# Replacements in a minibinder against a CopG domain protein

The target was a ribbon-helix-helix protein CopG domain-containing protein from Acidobacteriota.

Target sequence: MIDAASTIEQRLAPVRGREQRSRSVATRFTRAEESLLLQAARAKGKNLREWAREVLLSAASDSASKEADPLFTEVQALRLLLVNTLEPLLRGEKMTPEQFREMLRYVKTNKHKAASDALTSYMQKGVDQP

Starting binder: DKEAIKRAKKLYKKYKGKNGAELWELLIEKMDQLSEALYQIIKAKEKEEPTEELKKIFIERLVDVAVVLLLIAKVLDKMEAKKYGVKPSN

Predicted starting complex, target first:
Amino acid sequence: MIDAASTIEQRLAPVRGREQRSRSVATRFTRAEESLLLQAARAKGKNLREWAREVLLSAASDSASKEADPLFTEVQALRLLLVNTLEPLLRGEKMTPEQFREMLRYVKTNKHKAASDALTSYMQKGVDQP
Amino acid sequence: DKEAIKRAKKLYKKYKGKNGAELWELLIEKMDQLSEALYQIIKAKEKEEPTEELKKIFIERLVDVAVVLLLIAKVLDKMEAKKYGVKPSN
């Protein structure tokens, strides 16, 4: 019988070189909580680690979607449009209607990624650190 | 407001002699600064912190972008008068 609480605690212990890419997070549960979590994982045919990873990643994905500010995203769309249309025009190139339509499609497709990348960059550079 | 107009006139004069490539690089810089200013307002609202000074910065970045775009439009007008022998595109 594997003690899931003991395994989780070992993963919580600070690993030397805190910047490892494969990170673990651990938390403590009561005996009743552990039993409930194990039952939920088994109901899905998964071990606790696989199940918990899926649940946490799903919840994080929903939170990221809800946290995306529509105004911020549209500013990124505007940035993409202006930067990518004005460069060729300033070089003296013509933009055909098809090229413009392709550019609009590119902007629409990429604005959310541009917004996500910008937010990640701000967090990693410590822009939001007091 | 008076501060925005004063800033706009100062920046216009400062950047007036730049060519299209330089203005394009400035646009990237000012758009990035605008994005960062907006992010700071959003972050402050989530923390329920005052945003008044952050909004002033955001407005200044808007002015910066507007000035650079105005100068780019002037460069494009010059190029169209020289390169297009037909009519300007709408």

All structures and binding changes described here were computed, not measured.

## Step 1: S35D + K43T

With S35D + K43T, the binder was predicted to bind far less tightly than the starting design, the initial baseline. The binder's Ser35 had hydrogen-bonded to the target's Gln76, while Lys43 had no consistent partner. The variant could not be placed reliably, leaving the responsible replacement unknown.

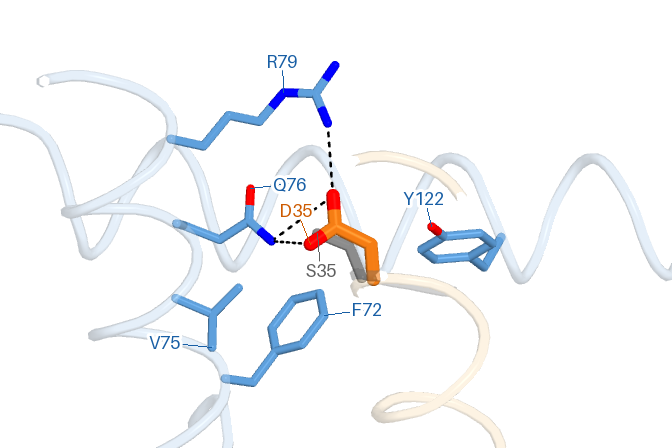
S35D near target Gln76, Arg79 and Tyr122, with the old side chain gray, the new one orange and target residues blue. Throughout, dashed lines are the polar contacts of just the one model drawn; the description keeps to bonds found in a majority of the models.

## Step 2: W24R + D32L

By the model's reckoning, W24R + D32L made a much weaker binder. Trp24 had lain against the target's Val83, Leu86, Glu87 and Leu90, hydrogen-bonding to the Val83 backbone, and Asp32 had formed a salt bridge with target Arg79. No trustworthy complex emerged; losing either the aromatic ring or the charge pair could have been costly.

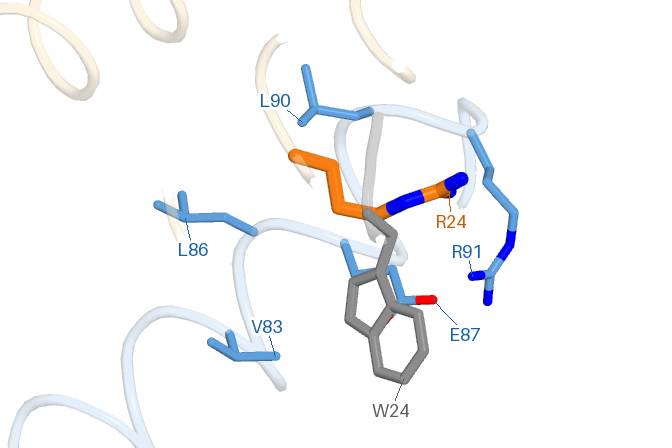
W24R beside target Val83, Leu86, Glu87 and Leu90.

## Step 3: E36R + L69A

E36R + L69A was classed as reducing predicted affinity. Glu36 had met the target's Tyr122 through packing and a backbone hydrogen bond, and Leu69 had touched target Leu82. The variant's binding geometry was too uncertain to interpret.

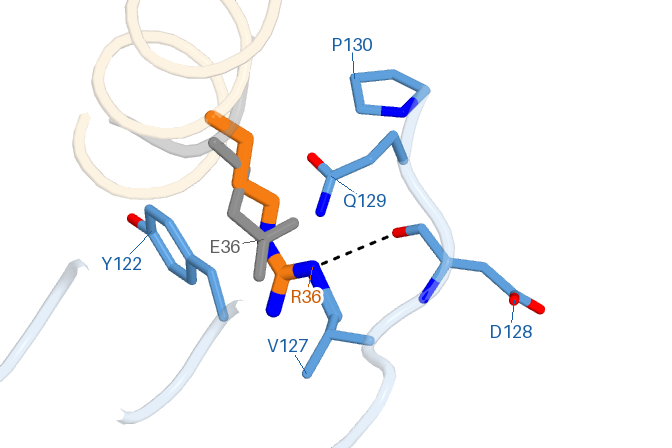
E36R with target Tyr122, Asp128 and Gln129.

## Step 4: D32A + I42V

When D32A + I42V was introduced, predicted binding weakened sharply. Alanine could not maintain the salt bridge to target Arg79, and valine shortened a side chain that had reached target Asp69 and Phe72. Again, no dependable arrangement was found.

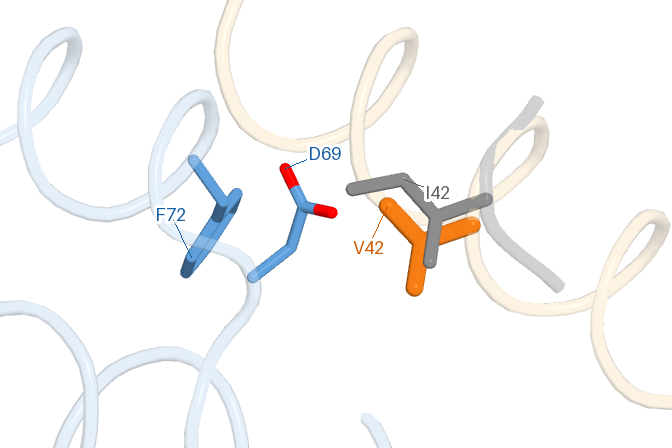
I42V next to target Asp69 and Phe72.

## Step 5: W24F + L38N

W24F + L38N appeared to improve binding in the model, and became the baseline. Phe24 kept the target's Val83, Glu87 and Leu90, giving up Leu86 and the hydrogen bond. Asn38 lost leucine's contacts with target Leu71 and Val75, but stayed against Phe72 and hydrogen-bonded to its backbone.

Elsewhere, the binder's Leu34 reached Val75, Phe58 reached Leu71 and Ser35 bonded to Tyr122, while Ile28 slipped away from Val83. The interface seemed to have resettled, and neither replacement could be credited alone.

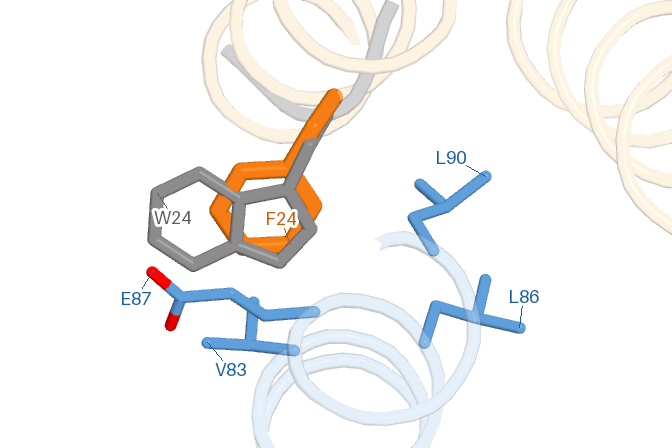
W24F among target Val83, Leu86, Glu87 and Leu90.

## Step 6: L76I + M79L

With L76I + M79L, the modelled binder held the target less tightly. Position 76 still touched the target's Leu89 and Leu90, and position 79 still touched Leu90. These unchanged contacts did not explain the loss, though altered branching may have fitted less well.

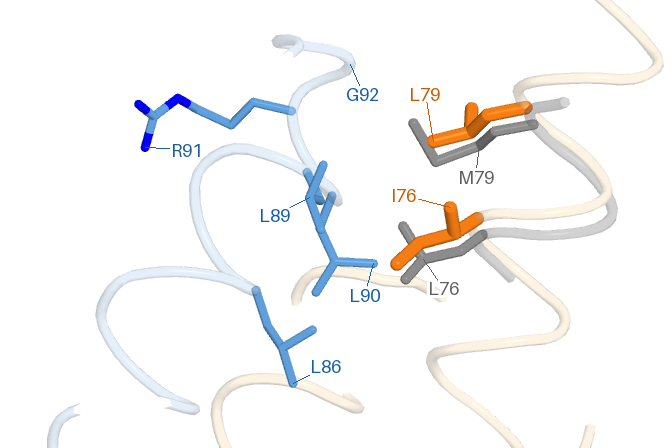
L76I + M79L facing target Leu89 and Leu90.

## Step 7: I28V + E36D

The model reckoned I28V + E36D about as good as the baseline, which stayed in place. Val28, like isoleucine, only grazed the target's Arg79 and Val83, and Asp36 preserved both interactions with Tyr122. Shortening these side chains apparently removed little of value.

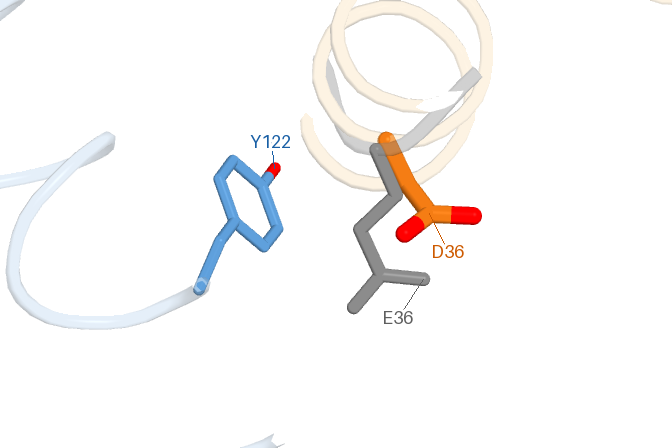
E36D beside target Tyr122.

## Step 8: I28M

The predicted effect of I28M was affinity-reducing. Methionine settled against the target's Val83, which isoleucine had only brushed. The added contact did not account for the decline; perhaps ordering a long, flexible side chain cost more than it returned.

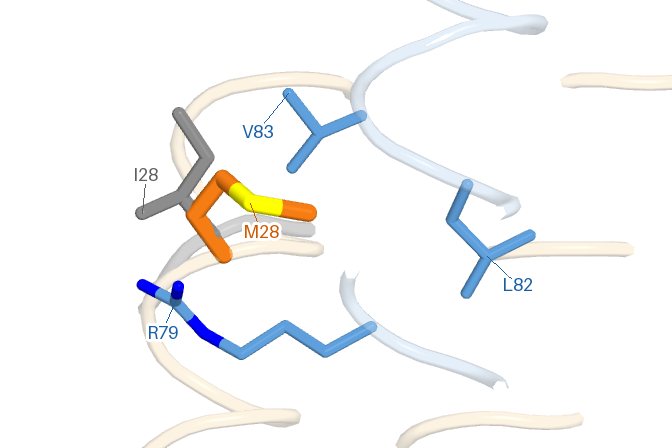
I28M near target Arg79, Leu82 and Val83.

## Step 9: S35T

Introducing S35T left predicted binding essentially unchanged, and serine stayed. Threonine kept the hydrogen bond to the target's Gln76 but exchanged the one to Tyr122 for packing against Phe72 and Tyr122, plausibly an even trade.

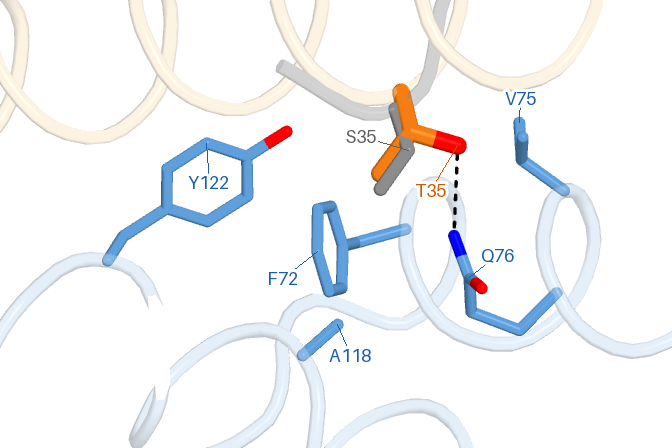
S35T among target Phe72, Gln76 and Tyr122.

## Step 10: L76Y

L76Y appeared to impair modelled binding severely. Leucine had nestled against the target's Leu89 and Leu90, whereas the tyrosine variant had no reliable placement. A bulky ring with a polar tip probably suited this aliphatic patch poorly.

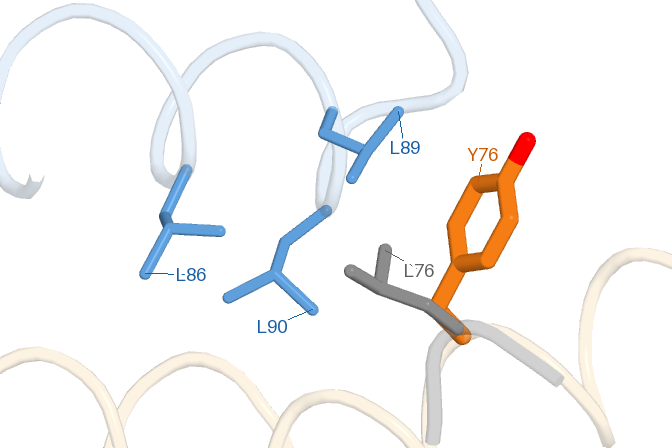
L76Y opposite target Leu86, Leu89 and Leu90.

## Step 11: L76E + M79F

With L76E + M79F, the binder was expected to bind far less tightly. The replacements put a charge and a rigid ring where aliphatic side chains had covered the target's Leu89 and Leu90. Either could have interfered, and no credible complex was available to distinguish them.

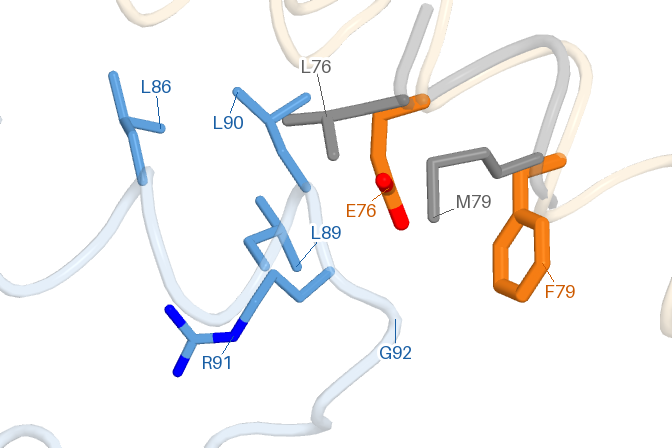
L76E + M79F near target Leu89, Leu90 and Gly92.

## Step 12: E36R

By the model's reckoning, E36R alone made a stronger binder, and it joined the baseline. Arg36 still lay against the target's Tyr122, although the backbone hydrogen bond disappeared. Arginine can interact favorably with aromatic rings, but the contacts did not establish why it helped. The loss in step 3 may therefore have reflected L69A or the earlier background.

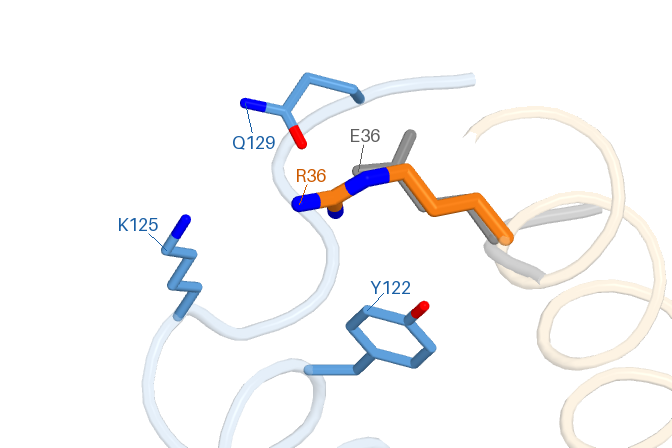
E36R with target Tyr122, Lys125 and Gln129.

## Step 13: M79Q

M79Q was classed as neutral for predicted affinity and was not kept. Glutamine replaced methionine's packing against the target's Leu90 with a hydrogen bond to that residue's backbone, and the binder's Phe58 gained target Val75. The exchange apparently balanced out.

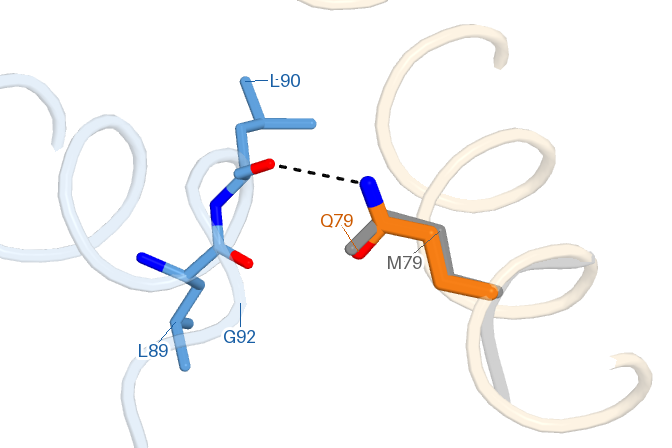
M79Q beside target Leu89, Leu90 and Gly92.

## Step 14: L27I + D32S

When L27I + D32S was introduced, predicted binding fell steeply. Position 27 shifted from the target's Leu82 to Leu86, and Ser32 only skimmed Arg79 and Tyr122, losing the salt bridge. New contacts from binder Phe24 to Leu86 and Met31 to Leu82 did not compensate. Every Asp32 replacement had now accompanied a large loss, suggesting that its charge mattered, though none was tested alone.

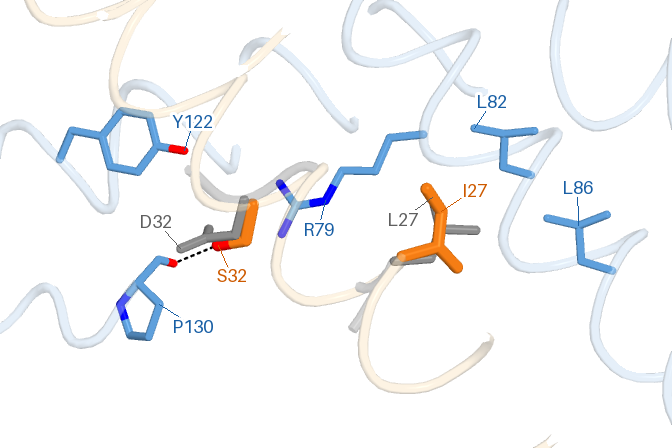
L27I + D32S with target Arg79, Leu82, Leu86 and Tyr122.

## Step 15: F24Q + I28L

F24Q + I28L appeared to impair binding in the model. Gln24 retained only the target's Glu87, abandoning Val83 and Leu90, while Leu28 picked up Val83 and Phe58 reached Val75. Losing the ring was a plausible cause, but a closer contact at position 28 had also accompanied the decline in step 8.

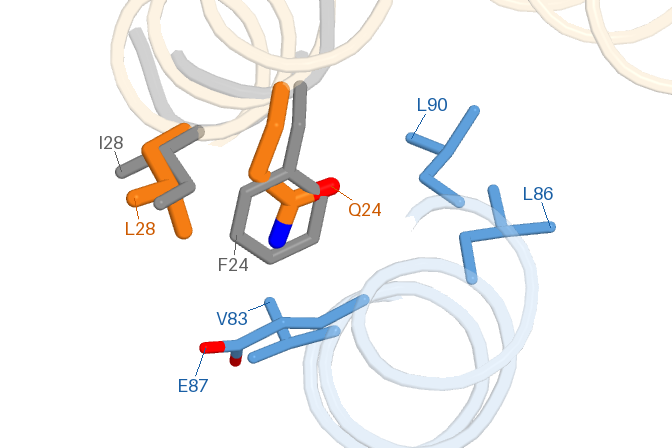
F24Q + I28L near target Val83, Glu87 and Leu90.

## Step 16: I42L + L69T

With I42L + L69T, the binder was predicted to bind more tightly, and both entered the baseline. Leu42 kept the target's Asp69 and Phe72, Thr69 largely withdrew from Leu82, and Phe58 gained Val75. That last contact had also appeared in variants that did not improve, so the contacts offered no clear explanation.

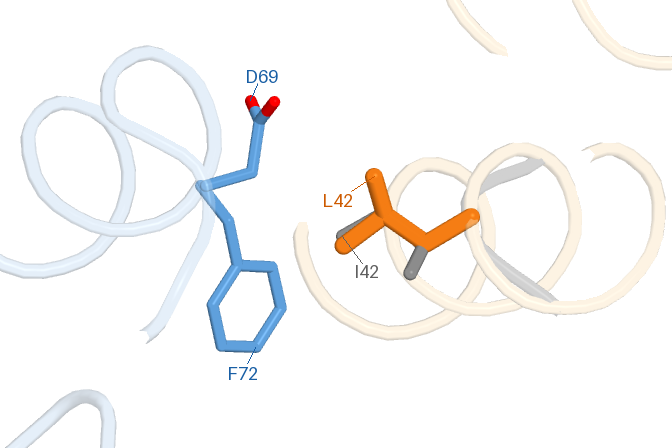
I42L against target Asp69 and Phe72.

## Step 17: S35Y + V75L

The model judged S35Y + V75L a much weaker binder than the baseline. Ser35 had by then been hydrogen-bonding to the target's Gln76, Arg79 and Tyr122, and the binder's Val75 had touched target Leu90. Both replacements added bulk, so crowding was plausible, but the complex was too uncertain to confirm it.

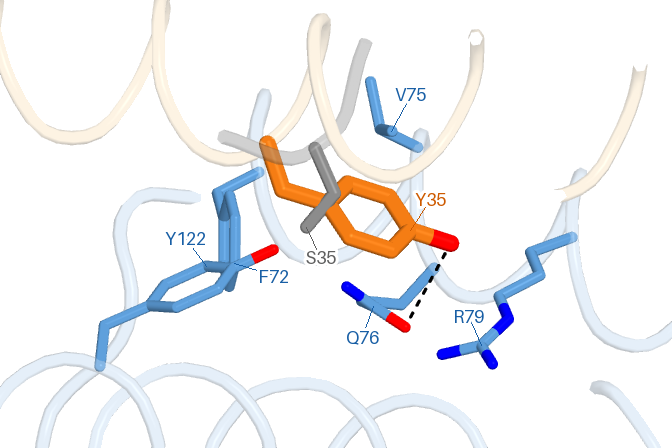
S35Y among target Phe72, Gln76, Arg79 and Tyr122.

## Step 18: K43Y + V65K

K43Y + V65K was classed as strongly reducing predicted affinity. Position 43 still had no steady partner. Lys65 grazed the target's Leu78 and Leu82, where valine had brushed only Leu82. The binder's Asn38 lost its bond to the Phe72 backbone, and Phe58 lost Leu71 and Val75. A charge beside those leucines may have unsettled the interface.

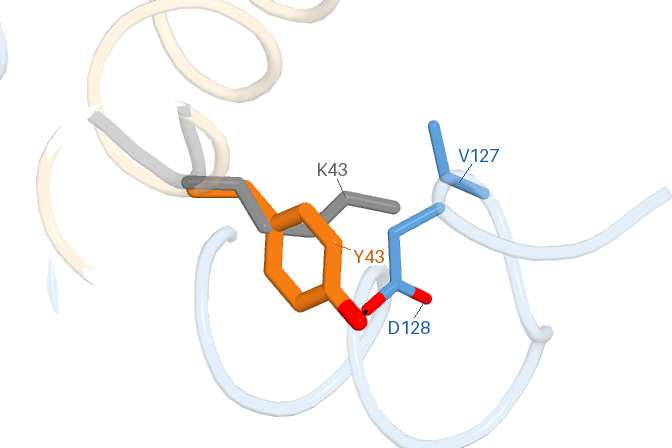
K43Y near target Val127 and Asp128.

## The final design and what the target favored

The best design came from step 16 and carried W24F + E36R + L38N + I42L + L69T. It was predicted to bind far better than the start, with a confidently modelled interface.

Final binder: DKEAIKRAKKLYKKYKGKNGAELFELLIEKMDQLSRANYQILKAKEKEEPTEELKKIFIERLVDVAVVTLLIAKVLDKMEAKKYGVKPSN

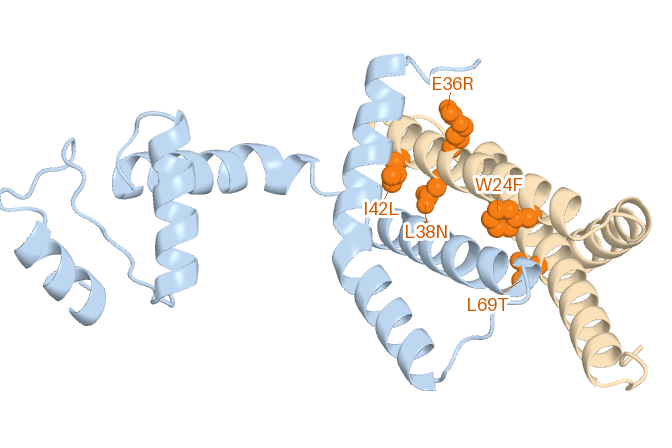
The whole final complex, with the target pale blue, the binder pale orange and side chains differing from the start as orange spheres.

The predictions favored hydrophobic coverage along the target's helical surface. Binder Phe24 covered Val83 and Leu90, while Leu27, Met31, Leu34 and Phe58 met the stretch from Leu71 to Leu82. Binder Ile72, Val75, Leu76 and Met79 gathered around Leu90. Leucine was preferred at 76, whereas 79 tolerated glutamine.

Around the target's Phe72 and Tyr122, the predictions favored mixed chemistry: a small hydroxyl side chain at binder position 35, arginine at 36, and Asn38 and Leu42, each introduced with a partner replacement. Tyr39, never varied, covered target Leu119, Tyr122, Met123 and Val127. Asp32 seemed worth keeping, although its salt bridge was not evident in the final model.

The predictions argued against methionine at 28, tyrosine at 76 and, less directly, a polar residue at 24, bulk or charge at 35, and new charges beside the target's leucines. Extra contacts alone did not reliably mean better predicted binding.